# Mutations in a minibinder designed against co-chaperonin GroES

The starting design is an 81-residue minibinder that lays two helices against its target, co-chaperonin GroES. All structures and binding outcomes here are computed rather than measured.

Target sequence: MNYSMTFISPLVAEKFNQELPGCPTENRVLILSPKEVNQTKSGLIIPEQVKEGVPRKGVVVKSGEITEEYKTYRELVAVGRIVTYGLYAGKELEFETDKLSPALKQLLEKNVLTVLSMNEVVYSEPNN

Starting design: GKKERQRRERIELEKFIRRLIKNQKMQKRMLKKNKRLLKRGIGSRKKVKEMIRKLKFNIDNNSILLKSLKADLKRKKKAEQ

Co-folded model of the target and the binder:
């Protein structure tokens, strides 16, 4: 089964790469992933700790400078790749939406940008 | 010059839109296939429902982007007239 066809398209990642200002700092990566749902069927909000043990996936949008120590990550965090990282890894980012195109503003209503160190990525796979 | 740069930008946008449309068509074909499986009760009901959910989410992402890019293309073509 081609698993990548059911995740965020690398074309969406390419567009975020082109339009977002700035860049992660060295050996960090900017990831786009679906927003997590914190509600049960009844609408009750569940604290984040209840989700422990569920790894997150995202698509790489940008990477910062990759130093010699991290050179093996260059292929693993190429724009568009699907990466898996730990539930508590990284920091979610907020962007000034008035500077973004309408499409990106709309996409960020249902997706979130997260910055993490490349060594917090535990798995990387192609995205078709 | 400025006119050549604008033309190159329009051509690249057209290429990107074509790639996105192709990707969207593939996802829509997969969605239709999975909806048939669910209706006929073929395969794991849980897995098929999850596949449908993921496909709908991604199709919606692509649709948001396509709408914006097609509007951009229309504006670029008008400016070249």
């Amino acid at each position: 089964m081609n698993y990548s066809m059911t995740f965020i398209s690398p074309l969406v990642a390419e567009k975020f790469n082109q339009e977002l200002p700035g860049c992660p700092t060295e050996n960090r990566v900017l990831i786009l992933s679906p927003k997590e749902v914190n509600q049960t069927k009844s609408g009750l909000i569940i604290p984040e700790q209840v989700k422990e043990g569920v790894p997150r996936k995202g698509v790489v949008v940008k990477s910062g400078e990759i130093t010699e120590e991290y050179k093996t990550y260059r292929e693993l965090v190429a724009v568009g790749r699907i990466v898996t990282y730990g539930l508590y890894a990284g920091k979610e980012l907020e962007f000034e939406t008035d500077k973004l195109s309408p499409a990106l503003k709309q996409l960020l209503e249902k997706n979130v940008l997260t910055v993490l160190s490349m060594n917090e990525v535990v798995y990387s796979e192609p995205n078709n | 010059g400025k006119k050549e740069r604008q033309r190159r930008e329009r051509i690249e946008l057209e290429k990107f839109i074509r790639r996105l449309i192709k990707n969207q068509k593939m996802q829509k074909r997969m969605l239709k296939k999975n909806k048939r499986l669910l209706k006929r009760g073929i395969g794991s009901r849980k897995k098929v429902k999850e596949m449908i959910r993921k496909l709908k989410f991604n199709i919606d992402n692509n649709s948001i982007l396509l709408k914006s890019l097609k509007a951009d293309l229309k504006r670029k073509k008008k400016a070249e007239q």

Helix 1 rests on target Met5, Leu11, Glu14 and Lys15. Helix 2 follows the target loop around Thr6 and reaches target Ala103 through Asn111. Below, residues not labelled as the target's belong to the binder.

## Trial 1: lysine in place of Arg19, leucine in place of Ile64

Arg19 touches target Leu11 and forms a salt bridge with target Glu14; Ile64 contacts target Ala103, Gln106 and Leu107. Predicted affinity is far lower than the starting design's. No reliable pose emerges to explain why.

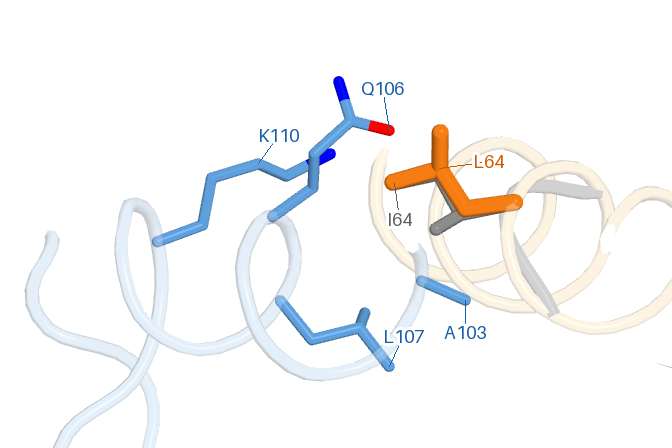
Leucine in place of Ile64 near target Ala103, Gln106 and Leu107, with the old side chain gray, the new orange and target residues blue. Only one of the repeated predictions is pictured each time, with dashes for its possible hydrogen bonds; the text counts only contacts that most of the models share.

## Trial 2: serine in place of Phe16, tryptophan in place of Leu20

Both original residues cover target Leu11, and Phe16 also meets target Glu14 and Lys15. The variant comes out far behind in the prediction, with its placement uncertain. Serine may sacrifice packing, or tryptophan may crowd the patch.

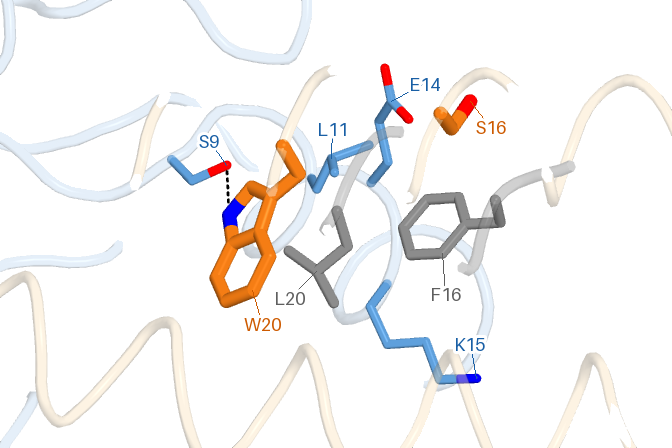
Serine in place of Phe16 and tryptophan in place of Leu20, near target Leu11.

## Trial 3: glutamate in place of Met26, threonine in place of Lys54, leucine in place of Ser68, tyrosine in place of Leu69

The original residues touch target Met5, Thr6, Ala103 and Lys15, respectively. The combination is computed to be strongly unfavorable. Without a dependable pose, the cause stays unresolved.

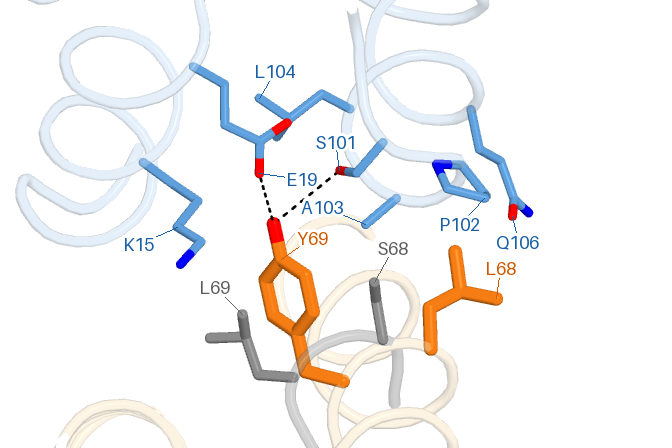
Leucine in place of Ser68 and tyrosine in place of Leu69, near target Lys15 and Ala103.

## Trial 4: methionine in place of Asn58, glutamate in place of Asp60

Asn58 hydrogen-bonds to the backbone of target Thr6, Phe7 and Ile8; Asp60 pairs with target Lys110. The variant comes out ahead in the prediction and becomes the best design so far. Met58 lies against target Met5, Phe7, Ile8 and Ser9, while Glu60 keeps the salt bridge. Broader packing may offset the lost hydrogen bonds.

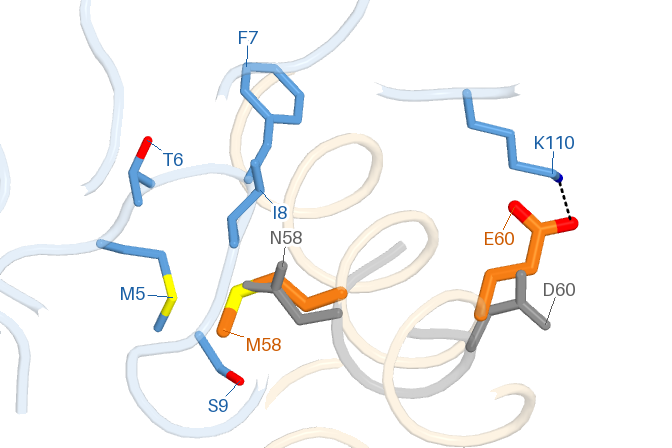
Methionine in place of Asn58 and glutamate in place of Asp60, near target Phe7 and Lys110.

## Trial 5: valine in place of Phe57, serine in place of Asn62

Phe57 sits among target Phe7, Pro34, Lys110 and Asn111; Asn62 hydrogen-bonds to target Ser9. Predicted affinity is much lower than for the best design so far. Val57 reaches only target Phe7 and Ser62 makes no lasting contact, suggesting that one or both are too short.

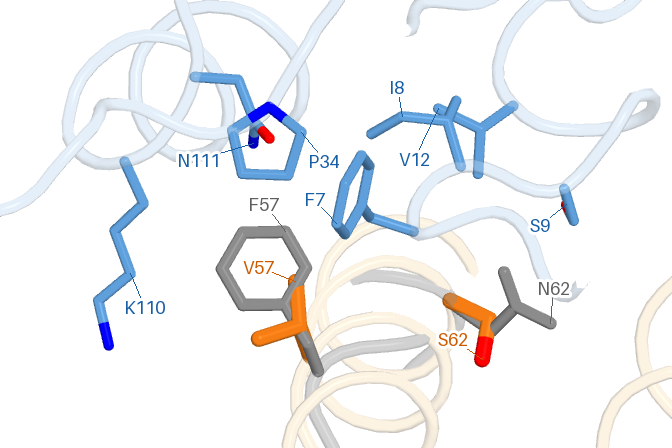
Valine in place of Phe57 and serine in place of Asn62, near target Phe7 and Ser9.

## Trial 6: asparagine in place of Arg19, tyrosine in place of Ile64

Arg19 pairs with target Glu14, and Ile64 lies against the target helix bearing Leu107. The variant falls far behind in the prediction and cannot be placed reliably. Lost charge or excess bulk could be responsible.

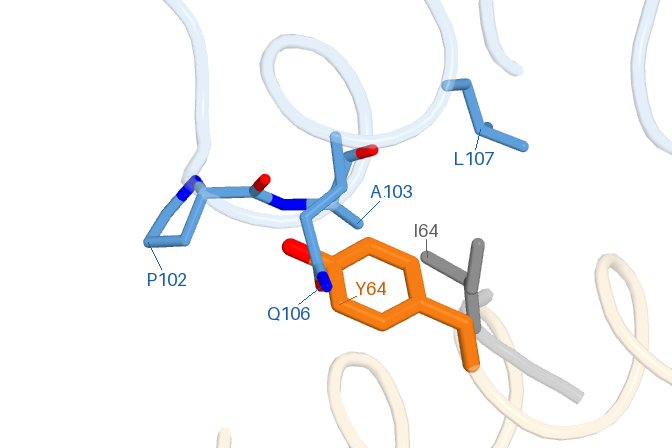
Tyrosine in place of Ile64, laid onto the earlier design's pose, near target Ala103 and Leu107.

## Trial 7: valine in place of Phe16, lysine in place of Arg53, valine in place of Ile64, isoleucine in place of Leu65

Phe16 contacts target Leu11 and Lys15, Arg53 grazes target Phe7, Ile64 meets target Leu107, and Leu65 touches target Val12 and Lys15. These mutations are computed to be very unfavorable. The pose is uncertain, but added beta-branched side chains might weaken the helices or their packing.

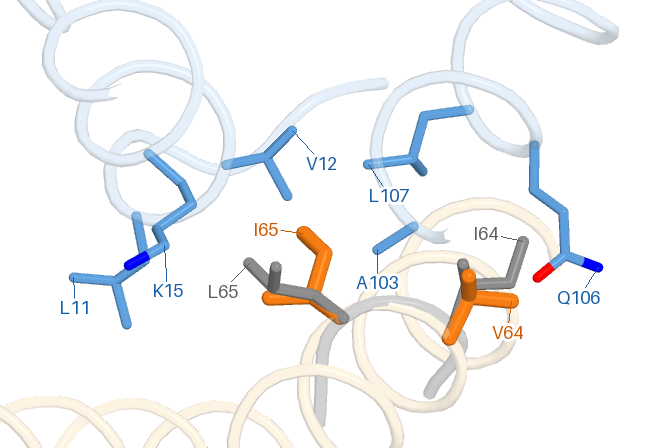
Valine in place of Ile64 and isoleucine in place of Leu65, laid onto the earlier design's pose, near target Val12 and Leu107.

## Trial 8: aspartate in place of Glu60, aspartate in place of Leu69

Glu60 pairs with target Lys110, while Leu69 only brushes target Lys15. Predicted affinity is higher, and both mutations carry forward. Asp60 keeps its salt bridge, Asp69 forms one with target Lys15, and Asn61 regains a hydrogen bond to target Lys110. The added charge pair plausibly helps, though it is not tested alone.

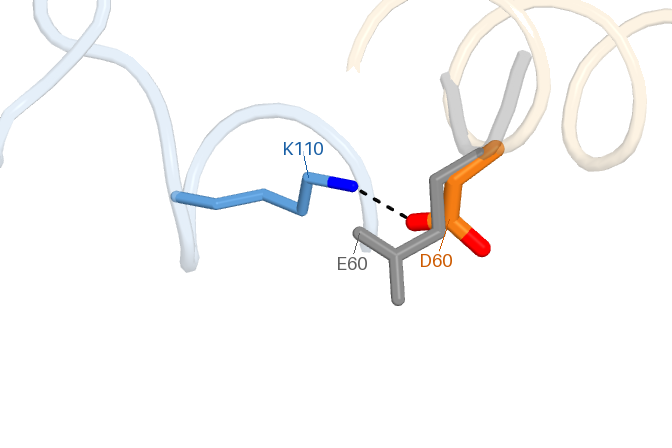
Aspartate in place of Glu60, near target Lys110.

## Trial 9: isoleucine in place of Arg19, phenylalanine in place of Met30

Arg19 engages target Leu11 and Glu14; Met30 rests on target Met5. The prediction puts this variant far behind the best design so far. Ile19 retains target Leu11 but loses the salt bridge, and Phe30 only skims target Met1 and Tyr3. Either change could account for the drop.

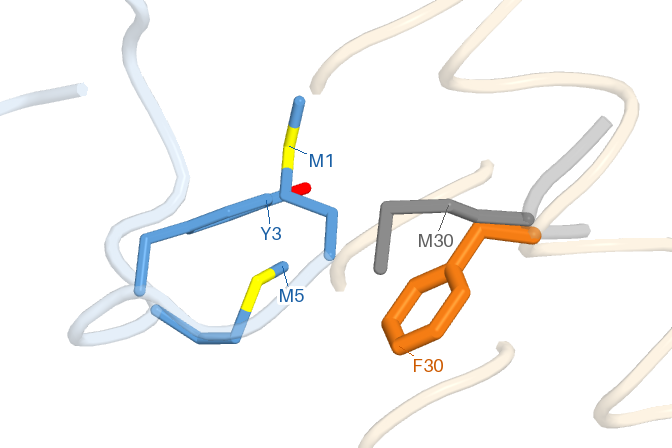
Phenylalanine in place of Met30, near target Met1, Tyr3 and Met5.

## Trial 10: serine in place of Phe16, aspartate in place of Leu55

Phe16 covers target Leu11 and Lys15, and Leu55 meets target Met5. The pair is computed to be unfavorable. Ser16 has no stable contact and Asp55 scarcely reaches target Tyr3, so lost hydrophobic packing is the likely cost.

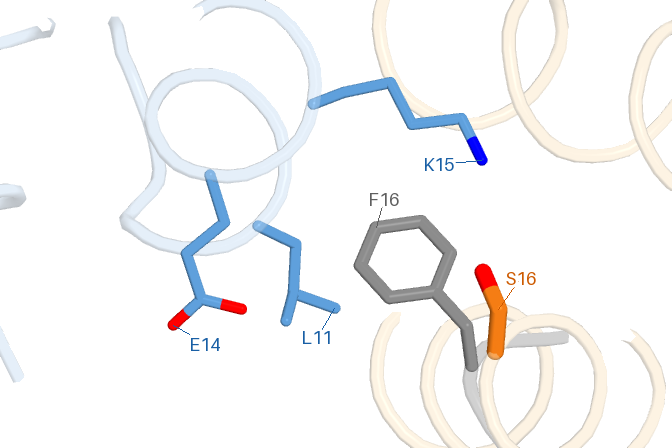
Serine in place of Phe16, near target Leu11 and Lys15.

## Trial 11: methionine in place of Lys54, methionine in place of Phe57

Both original residues touch target Phe7; Phe57 also reaches target Pro34, Lys110 and Asn111. Predicted affinity is lower. Met54 spreads across target Met5 through Phe7, but Met57 keeps only target Phe7. As with valine, the missing ring probably matters.

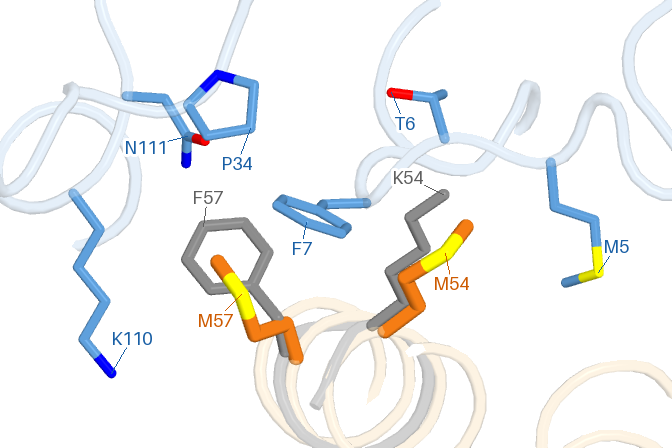
Methionine in place of both Lys54 and Phe57, near target Phe7 and Pro34.

## Trial 12: proline in place of Leu20, histidine in place of Gln27

Leu20 rests on target Leu11, while Gln27 grazes target Ser9. The variant comes out far behind in the prediction, without a trustworthy pose. Proline lacks a backbone amide hydrogen and may disrupt helix 1.

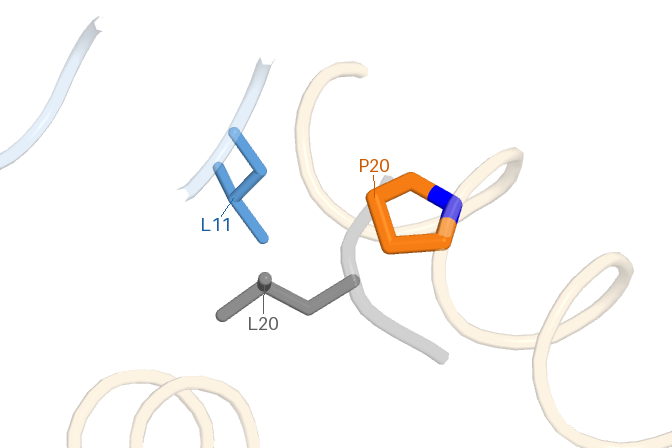
Proline in place of Leu20, near target Leu11.

## Trial 13: lysine in place of Arg18, lysine in place of Arg53, glutamate in place of Lys54, asparagine in place of Met58

Arg18 has no regular partner. Arg53 brushes target Phe7, Lys54 leans on it, and Met58 contacts target Met5, Phe7 and Ser9. The set is computed to be unfavorable. Neither new lysine engages the target. Glu54 hydrogen-bonds to target Thr6 and Asn58 to the loop's backbone, perhaps too little to offset reduced packing.

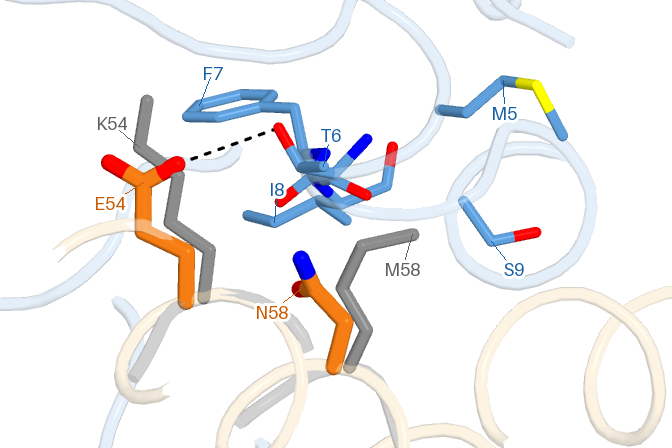
Glutamate in place of Lys54 and asparagine in place of Met58, near target Thr6 and Phe7.

## Trial 14: tyrosine in place of Asn23, alanine in place of Gln27, tyrosine in place of Arg53, asparagine in place of Met58

Asn23 touches target Leu11, Gln27 and Arg53 graze target Ser9 and Phe7, respectively, and Met58 lines the same loop. Predicted affinity is higher, making this the best design so far.

Tyr23 spans target Ser9, Pro10, Leu11 and Asn128. Tyr53 contacts target Phe7, Asn38 and Ser42, hydrogen-bonding to the backbone of target Asn38. Asn58 bonds to the backbone of target Thr6 and Phe7, while Ala27 makes no lasting contact. Since Asn58 also appears in trial 13, the broad tyrosine rings seem likelier contributors, although neither is isolated.

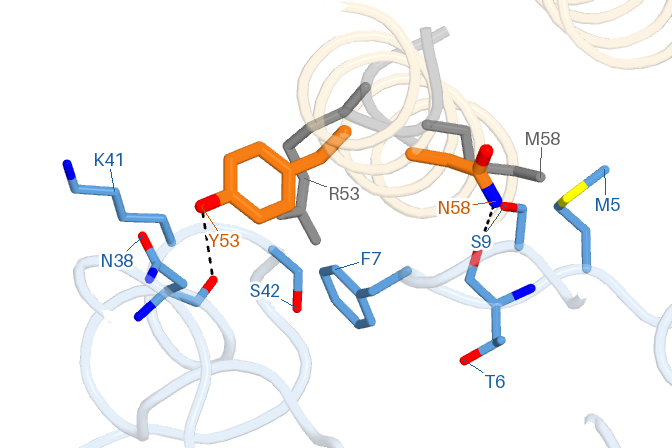
Tyrosine in place of Arg53 and asparagine in place of Met58, near target Phe7, Asn38 and Ser42.

## Trial 15: tyrosine in place of Lys54, phenylalanine in place of Leu65

Lys54 contacts target Phe7; Leu65 meets target Val12 and Lys15. In the prediction, the variant trails the best design so far. Tyr54 keeps target Phe7 and Phe65 adds target Phe16, Ala103, Leu104 and Leu107, but Tyr53 loses its hydrogen bond and its contact with target Ser42. Added bulk may shift helix 2.

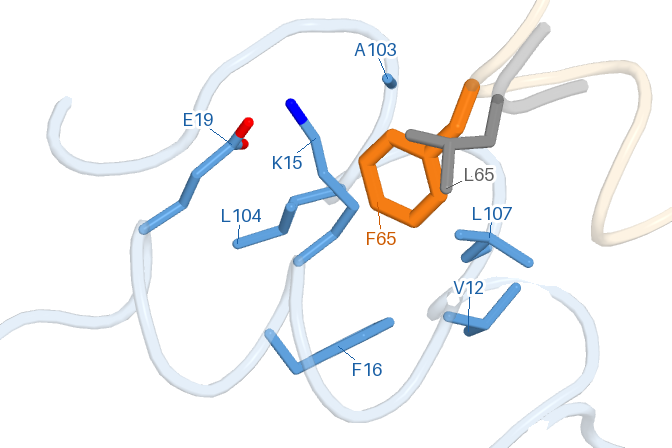
Phenylalanine in place of Leu65, near target Val12, Lys15 and Leu107.

## Trial 16: aspartate in place of Tyr23, lysine in place of Tyr53, tyrosine in place of Phe57, leucine in place of Asp69

Tyr23 covers target Ser9 through Leu11, Tyr53 and Phe57 share target Phe7 and Asn38, and Asp69 pairs with target Lys15. Predicted affinity is lower. Tyr57 hydrogen-bonds to target Asn111 and the backbone of target Lys110, but Asp23 keeps only target Leu11, and Lys53 and Leu69 hardly engage. The lost packing and salt bridge probably outweigh the new bonds.

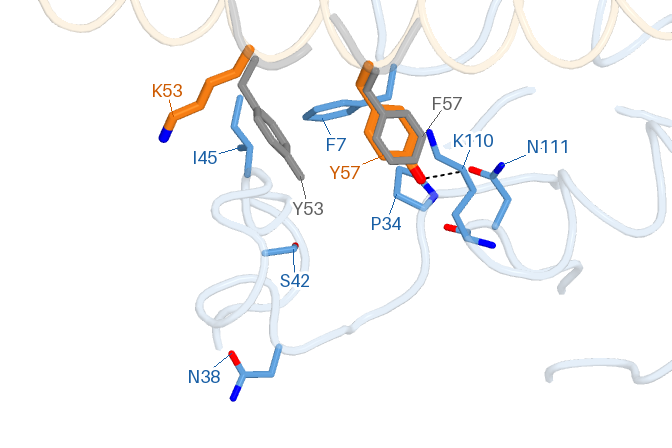
Lysine in place of Tyr53 and tyrosine in place of Phe57, near target Phe7, Asn38 and Asn111.

## The final design and what the predictions favor

The trial 14 design is best overall, far ahead of the start in the prediction and with a confidently modelled interface. It differs from the start by Tyr23, Ala27, Tyr53 and Asp69.

Final sequence: GKKERQRRERIELEKFIRRLIKYQKMAKRMLKKNKRLLKRGIGSRKKVKEMIYKLKFNIDNNSILLKSDKADLKRKKKAEQ

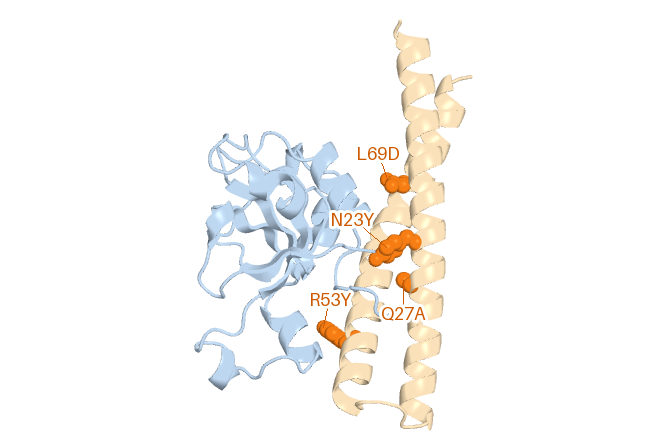
The final complex, with the target pale blue, the binder pale orange and side chains that differ from the start as orange spheres.

The predictions favor hydrophobic cover for target Leu11 from Phe16, Leu20 and Tyr23, and for target Met5 from Met30, Met51 and Leu55. They favor aromatic rings at 53 and 57 around target Phe7, with aliphatic Ile64 and Leu65 against the target helices. Arg19, Asp60 and Asp69 complement the charges of target Glu14, Lys110 and Lys15, respectively. Asn58, Asn61 and Asn62 hydrogen-bond to the target loop, although methionine is also accommodated at 58.

Judging from combined mutations, the changes to avoid are small residues at 16, loss of the ring at 57, proline in helix 1, charge at 55, and even conservative replacement of Arg19 and Ile64 together.